# Mutating a nanobody against a bacterial cupin protein

The target is a bacterial cupin domain-containing protein, and the binder is a nanobody.

Target sequence: MKEINSINIMEKFSLFENEWTPHIIGELNEQYVKLCKLKNDFVWHSHENEDELFMVFKGTLLMDFRDGRTVEVKEGEILIVPKGVEHRPHTNGEIVFNLLFEPKISNYSPSAKTLVVTLCQHFKH

Starting nanobody: QVQLVESGGGLVQAGGSLRLSCAASGFTSDEIVVYWYRQAPGKEREWVAAILWIDGSTEYADSVKGRFTISRDNAKNTVYLQMNSLKPEDTAVYYCYVLYIGDYWGQGTQVTVSA

Backbone model:
Amino acid sequence: MKEINSINIMEKFSLFENEWTPHIIGELNEQYVKLCKLKNDFVWHSHENEDELFMVFKGTLLMDFRDGRTVEVKEGEILIVPKGVEHRPHTNGEIVFNLLFEPKISNYSPSAKTLVVTLCQHFKH
Amino acid sequence: QVQLVESGGGLVQAGGSLRLSCAASGFTSDEIVVYWYRQAPGKEREWVAAILWIDGSTEYADSVKGRFTISRDNAKNTVYLQMNSLKPEDTAVYYCYVLYIGDYWGQGTQVTVSA
Repeated sequence: MKEINSINIMEKFSLFENEWTPHIIGELNEQYVKLCKLKNDFVWHSHENEDELFMVFKGTLLMDFRDGRTVEVKEGEILIVPKGVEHRPHTNGEIVFNLLFEPKISNYSPSAKTLVVTLCQHFKH
Repeated sequence: QVQLVESGGGLVQAGGSLRLSCAASGFTSDEIVVYWYRQAPGKEREWVAAILWIDGSTEYADSVKGRFTISRDNAKNTVYLQMNSLKPEDTAVYYCYVLYIGDYWGQGTQVTVSA
């Protein structure tokens, strides 16, 4: 039988330094639990077929929406962005420790996979 | 299930080159990041380079930028670390590492750079 153990989130954050690179730490119902360190701005994007959960463990995540609002997501808070809603995550120069809960990328169409790969490449370095 | 096997270490003179290999198997996702780490005697393990499997994008520690290149060969399920302009300070055991649900470390390969 597979062992059922807790996952220490901050220990997992200590295992990587890369920014804007999601790292899988668990699976749940055809979805991944991912950790990502965020710094500065990402691009405007949306997810056609899935909702996305953001949960902040360190720092303050800023989420821009096309209606001009910016939502602050503080330590211990979550934000769920519904499918089809365009958003842009960013920070105020600090590194934000963020947990993502989202479907496995292998469940996407080929064109959706291409978009995700392109976005990841644009913000590394 | 997941296996990481490093090879390609050895003794080389300062200014020389060496290519390390990490054969990676048993992954069920292409959303993994493959790292190279190194540990010199008496020092803490340090990150060297990373490659994102799904798109091939790379990242490097400042101490190796411009000298080391991480790459992949999808057909062989292998990640490479090309190390050029080697310095004695690069002497260490080099480890391949993947964080995918659990922590997977290779057994390491020794690189020794003589003056």

The site spans helix, strand and loop, mixing hydrophobic target residues (Leu15, Phe16, Ile24, Ile105) with polar and charged ones (Asn18, His23, Glu27, Lys34). Numbering is sequential along each chain, not by an antibody scheme. All structures and outcomes here are computed predictions, and none comes from an assay.

Each variant is compared with the parent sequence, the best design so far. CDR1, CDR2 and CDR3 are the nanobody's binding loops.

## Ser29Leu + Thr58Tyr

Do larger side chains suit CDR1 and CDR2?

Result: The variant scores below the parent sequence. Ser29 hydrogen-bonds to target Tyr32, while Thr58 only grazes target His125. Leucine cannot keep that bond, a possible cause, but the variant has no reliable pose.

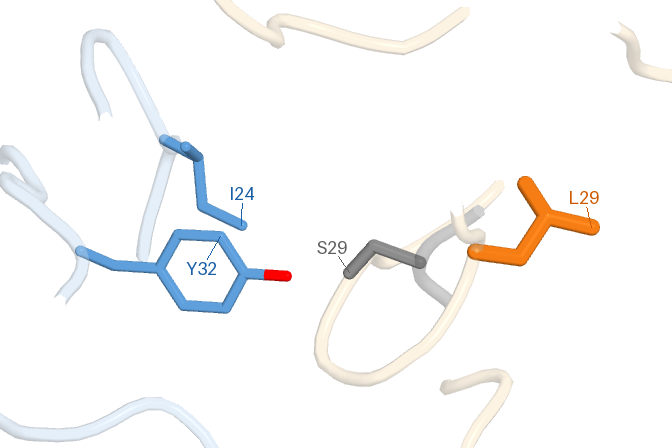
Ser29Leu beside target Ile24 and Tyr32, with the old side chain gray, the new one orange and target residues blue. Dashes in these pictures mark polar contacts in a single prediction; the text counts only contacts that most of the models share.

## Ser29Thr + Tyr100Met

What about threonine in CDR1 with methionine in CDR3?

Result: The pair is predicted to be strongly deleterious. Tyr100 rests against target Ile24 and hydrogen-bonds to Glu27. Threonine keeps a hydroxyl whereas methionine has none, which casts suspicion on position 100, although neither mutation is isolated and the new pose is uncertain.

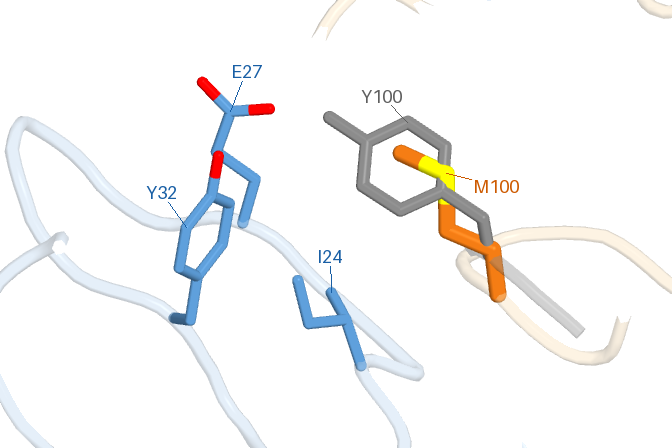
Tyr100Met with target Ile24, Glu27 and Tyr32.

## Glu31Tyr + Asp55Asn

Can uncharged residues replace acids in CDR1 and CDR2?

Result: This variant scores far below the parent sequence and cannot be placed confidently. Glu31 forms a salt bridge with target Lys34, hydrogen-bonds to the Ile105 backbone and lies against Tyr32 and Ile105. Asp55 touches target Val117. Losing the salt bridge plausibly contributes.

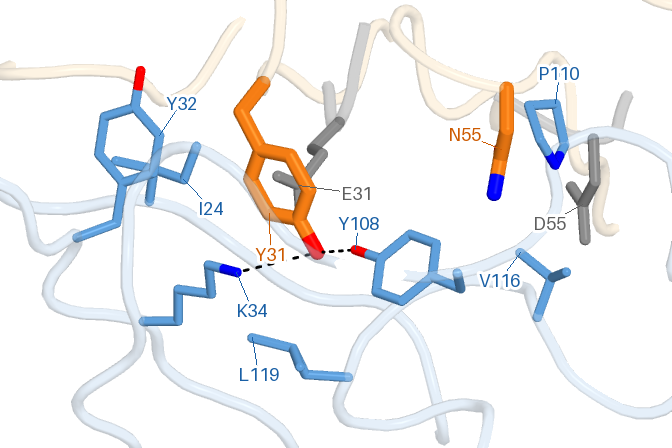
Glu31Tyr + Asp55Asn with target Tyr32, Lys34 and Val116.

## Glu31Trp + Asp55Phe

How do two aromatic residues fare at those positions?

Result: They are predicted to be strongly deleterious. With no dependable pose, the cause is inferred: added hydrophobic surface may not make up for the charge pairing with target Lys34.

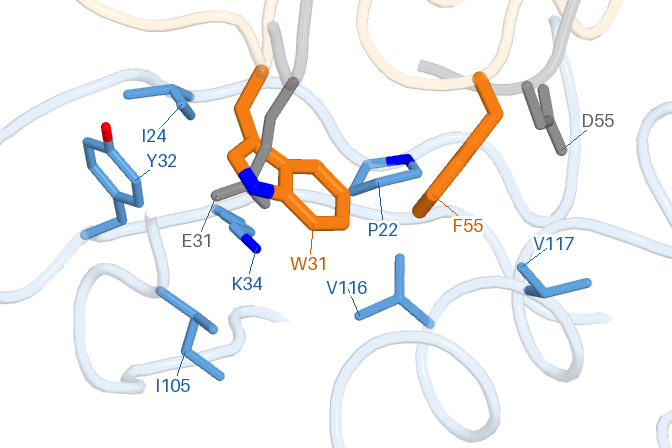
Glu31Trp + Asp55Phe with target Lys34, Ile105 and Val117.

## Ser29Ile + Val33Asn

What if two CDR1 positions trade polar and hydrophobic character?

Result: The variant scores far below the parent sequence, its placement unresolved. Isoleucine lacks the hydroxyl that bonds to target Tyr32, and asparagine may sit poorly where Val33 fits against target Thr21 and His23.

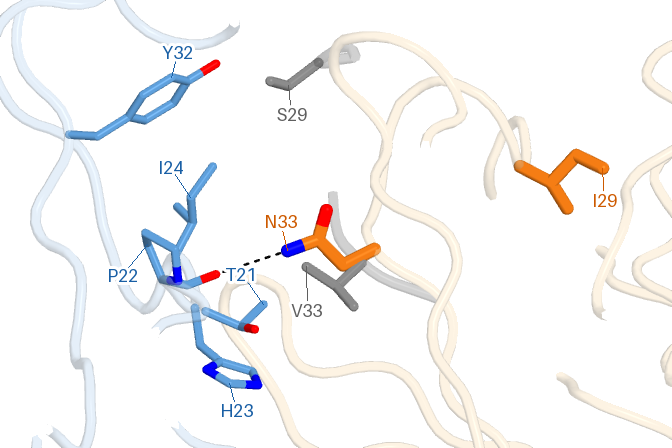
Ser29Ile + Val33Asn with target Thr21, His23 and Tyr32.

## Tyr35Gln

Can a flexible amide replace an aromatic ring in CDR1?

Result: The mutation is predicted to be beneficial and joins the parent sequence. Tyr35 packs against and hydrogen-bonds to target Asn18 and His23, whereas Gln35 only brushes target Leu15, Phe16 and His23. Binder Glu59 also loses its hydrogen bond to Asn18. These losses do not explain the gain; perhaps the smaller side chain eases crowding.

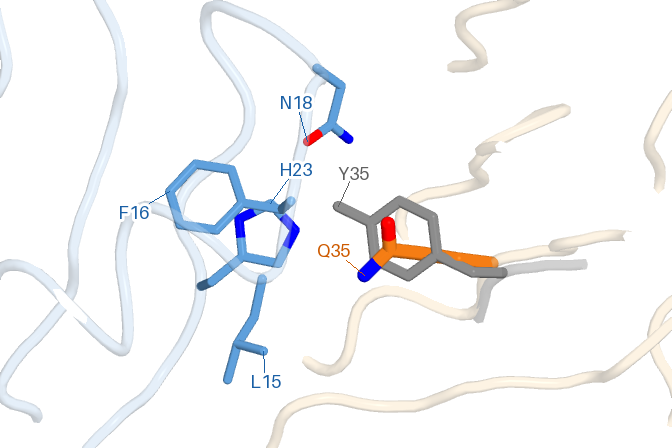
Tyr35Gln with target Leu15, Phe16, Asn18 and His23.

## Leu99Asp

Does an acid suit this CDR3 position?

Result: Aspartate scores far below the parent sequence. Leu99 nestles against target Leu15 and Phe16. No trustworthy pose emerges, but burying a charge on this hydrophobic patch is probably costly.

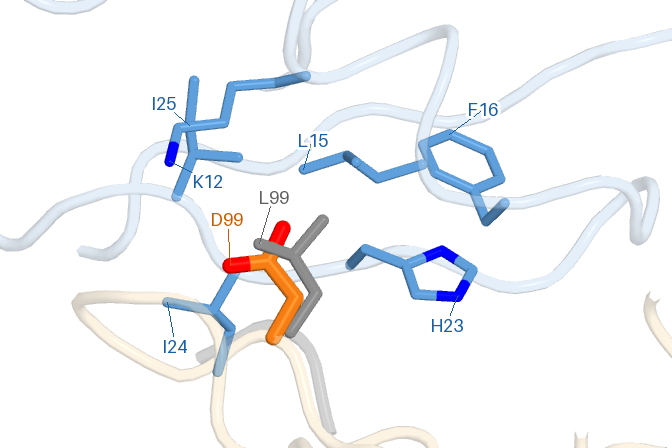
Leu99Asp overlaid on the parent's pose, near target Leu15 and Phe16.

## Ile54Leu + Leu99Arg

What about a positive charge there, with leucine in CDR2?

Result: The combination is predicted to be strongly deleterious, and its pose is uncertain. Arginine probably suits the hydrophobic patch as poorly as aspartate, although replacing Ile54 may also disturb packing against target Ile105 and Val117.

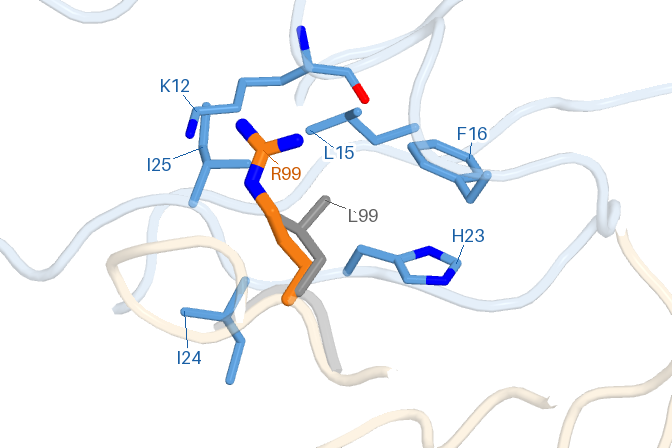
Leu99Arg overlaid on the parent's pose, near target Lys12, Leu15 and Phe16.

## Glu31Ser + Gln35Leu

How does CDR1 respond to serine and leucine?

Result: The variant scores far below the parent sequence, with no clear docking position. Gln35 makes only light contact beforehand, so losing Glu31's salt bridge to target Lys34 seems the likelier cause.

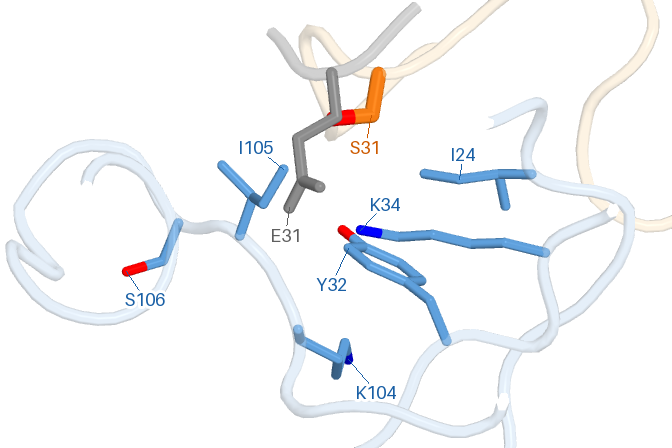
Glu31Ser with target Tyr32, Lys34 and Ile105.

## Ser57Gln + Glu59Trp

What happens when two CDR2 side chains grow?

Result: The pair scores above the parent sequence and is carried forward. Gln57 keeps serine's contacts with target Gln121, adds a hydrogen bond to its backbone and reaches Lys124. Trp59 exchanges glutamate's contacts with target Asn18 and Glu19 for packing against Trp20, Thr21 and Gln121, and removes a negative charge near Glu19. Either mutation may outweigh binder Ile54's lost contact with target Val117.

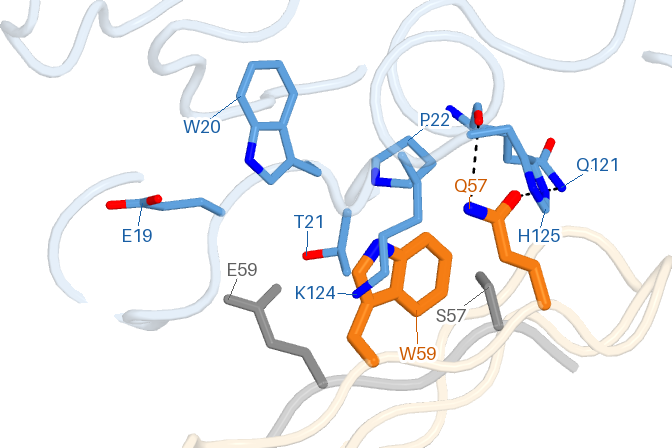
Ser57Gln + Glu59Trp with target Glu19, Trp20, Thr21, Gln121 and Lys124.

## Ala50Leu + Gln57Glu

Do added bulk and charge suit CDR2?

Result: The pair is predicted to be deleterious. Leu50 presses more closely than alanine on target Asn18. Glu57 gains a salt bridge to target Lys124 but loses the Gln121 backbone bond. Binder Trp47 and Trp59 lose contact with target Asn18 and Thr21 respectively, so the losses may exceed the gains.

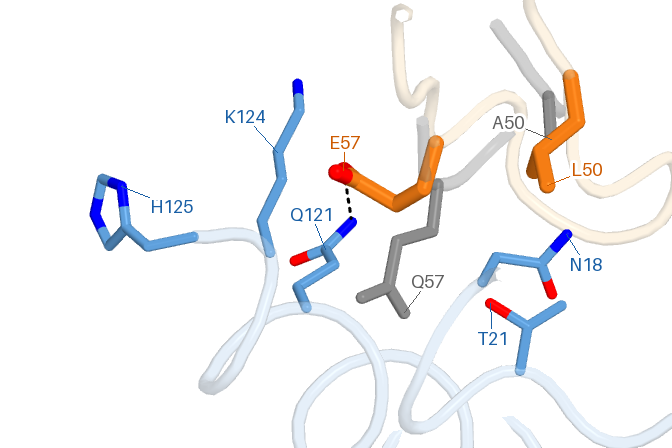
Ala50Leu + Gln57Glu with target Asn18, Gln121 and Lys124.

## Asp55Met

What does a hydrophobic replacement for this CDR2 acid do?

Result: It scores below the parent sequence. Asp55 just grazes target Gln121, while Met55 lies against target Val117. Binder Gln57 gains contact with target Cys120, but binder Gln35 loses a hydrogen bond it now makes to target Asn18. The contacts offer no clear explanation.

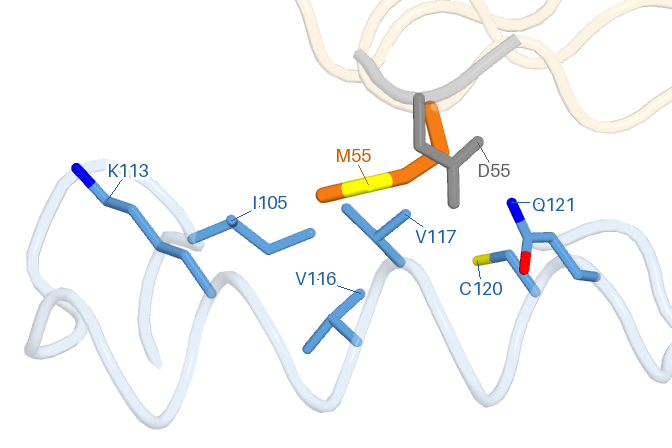
Asp55Met with target Val117, Cys120 and Gln121.

## Ser29Tyr + Leu99Tyr

How do tyrosines fare in CDR1 and CDR3?

Result: They are predicted to be strongly deleterious, leaving no reliable pose. The rings may be too large, either where Ser29 bonds to target Tyr32 or where Leu99 meets target Leu15, Phe16 and His23.

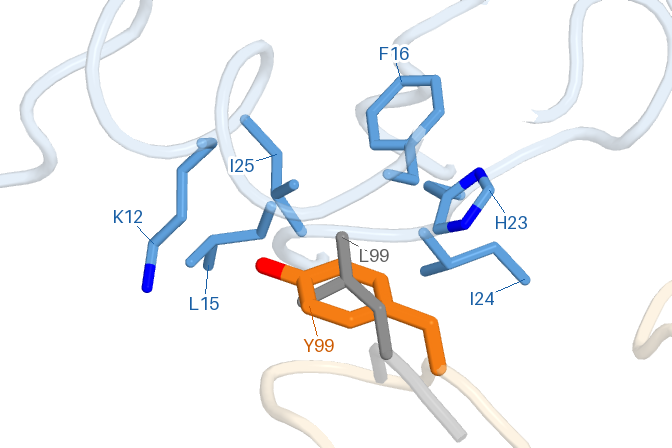
Leu99Tyr with target Leu15, Phe16 and His23.

## Gln57Gly + Leu99Ile

What about glycine in CDR2 with isoleucine in CDR3?

Result: The variant scores far below the parent sequence. Ile99 keeps leucine's partners, but Gly57 gives up the bonds to target Gln121 and scarcely reaches Lys124. The pose shifts, and binder Gln35 and Trp47 lose contacts with target Asn18. Glycine is the likelier cause.

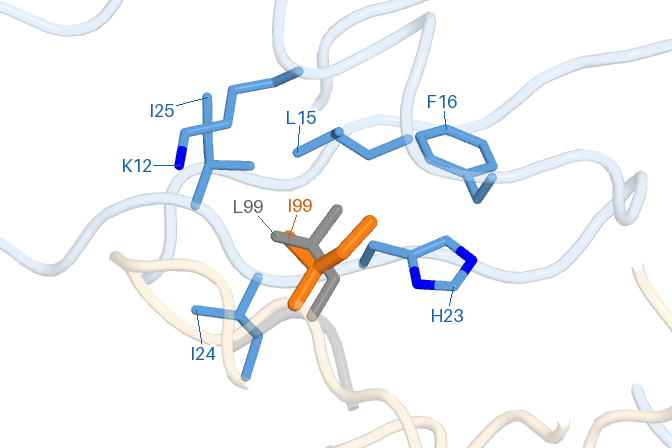
Leu99Ile with target Leu15, Phe16 and His23.

## Leu99Ile + Gly102Asp

How does the same isoleucine fare alongside an acid in CDR3?

Result: This pair is predicted to be beneficial and enters the parent sequence. Ile99 still meets target Leu15, Phe16 and His23, and Asp102, like glycine, only skims target Lys12. Binder Gln35 and Trp59 gain packing against target His23 and Pro22 respectively. Subtle reseating or attraction to Lys12 may help, but neither mutation is tested alone.

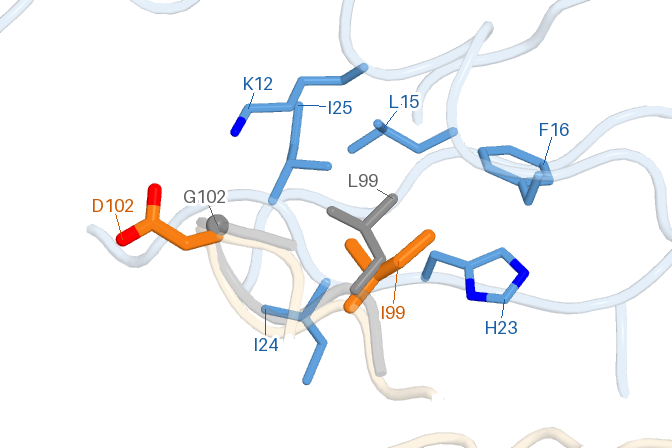
Leu99Ile + Gly102Asp with target Lys12, Leu15, Phe16 and His23.

## Ala50His + Asp55Met

What if histidine accompanies methionine in CDR2?

Result: The pair is predicted to be neutral and is not kept. Unlike alanine, His50 contacts target Asn18 and hydrogen-bonds to Thr21, while Met55 lies against target Ile105, Val116 and Val117. Binder Val33 and Gln35 lose packing against target Pro22 and His23 respectively, perhaps cancelling those gains.

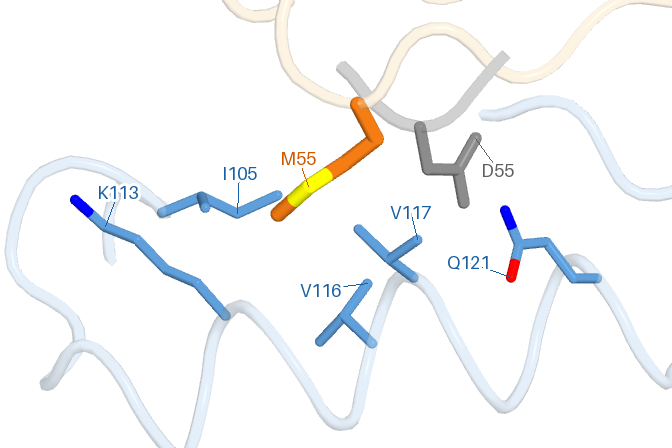
Asp55Met with target Ile105, Val116 and Val117.

## Leu52Thr + Asp103Glu

What follows from a smaller CDR2 residue and a longer CDR3 acid?

Result: The variant scores below the parent sequence. Thr52 brushes target Gln121 where leucine has no stable contact, and Glu103 keeps aspartate's contact with target Leu15. Binder Trp59 trades packing against target Pro22 for a bond to the Glu19 backbone. These small changes leave the drop unexplained.

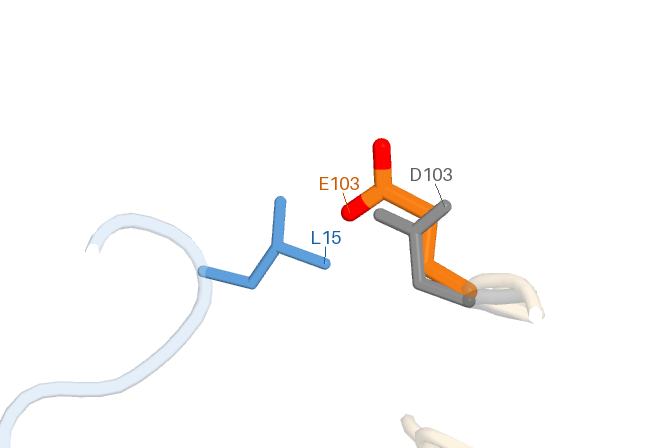
Asp103Glu with target Leu15.

## Trp59Glu + Tyr100Asp

Can acids replace aromatic residues in CDR2 and CDR3?

Result: The exchange is predicted to be strongly deleterious, with no credible pose. Trp59 covers target Trp20, Thr21 and Pro22 and bonds to the Trp20 backbone, while Tyr100 engages target Ile24 and Glu27. The acids probably sacrifice packing and may be repelled by target Glu19 and Glu27.

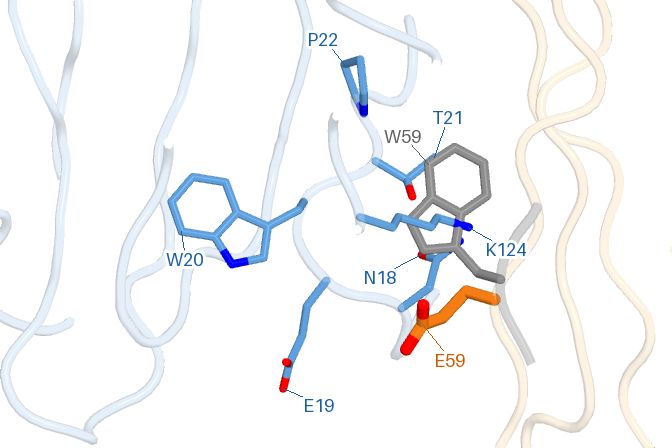
Trp59Glu with target Glu19, Trp20, Thr21 and Pro22.

## Glu31Asp

What does shortening this CDR1 acid do?

Result: Aspartate scores below the parent sequence. It keeps the salt bridge to target Lys34 and the packing against Tyr32 and Ile105, and avoids the like charge of target Glu102. However, the hydrogen bond to the Ile105 backbone disappears, suggesting that reach matters alongside charge.

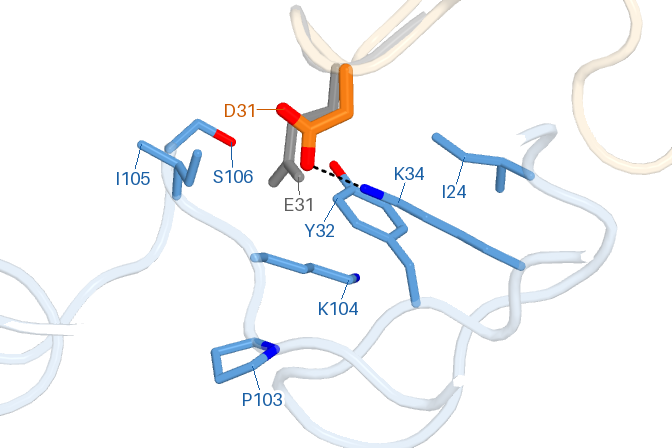
Glu31Asp with target Tyr32, Lys34 and Ile105.

## Tyr35Gln + Ser57Gln + Glu59Trp + Leu99Ile + Gly102Asp

The best design carries these five mutations. It scores far above the starting nanobody, with moderate confidence in its predicted interface.

Final sequence: QVQLVESGGGLVQAGGSLRLSCAASGFTSDEIVVQWYRQAPGKEREWVAAILWIDGQTWYADSVKGRFTISRDNAKNTVYLQMNSLKPEDTAVYYCYVIYIDDYWGQGTQVTVSA

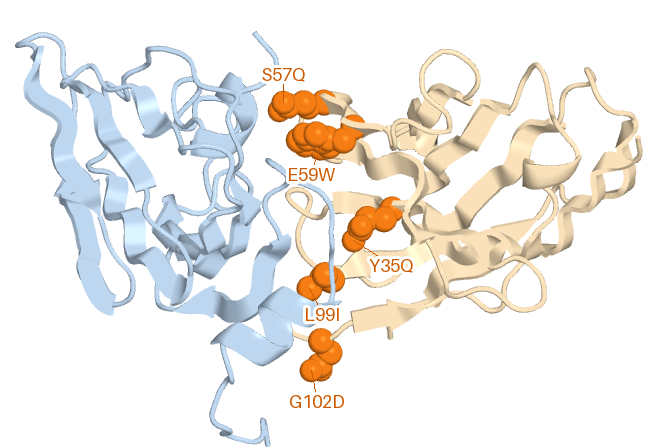
The final complex, with the target pale blue, the binder pale orange and mutated side chains as orange spheres.

## What this target wants from a binder

In CDR1, the predictions favor Glu31, long enough to reach both target Lys34 and the Ile105 backbone. They also favor glutamine over tyrosine at 35 and, less certainly, keeping Ser29's small hydroxyl and Val33's compact hydrophobic side chain.

In CDR2, they favor an amide at 57 facing target Gln121 together with tryptophan at 59 over target Trp20 to Pro22. In CDR3, they favor a branched hydrophobic residue at 99 against target Leu15 and Phe16, best as isoleucine paired with binder Asp102. Binder Tyr100 supplies a hydrogen bond to target Glu27, and binder Ile101 pairs its backbone with that of target Ile24.

The predictions disfavor charge at 99 and, on evidence from paired mutations, a ring at 99, an uncharged residue at 31, glycine at 57 and loss of Tyr100. Extra packing at 50 or 55 brings no predicted gain in these variants, so weigh each new contact against what it displaces.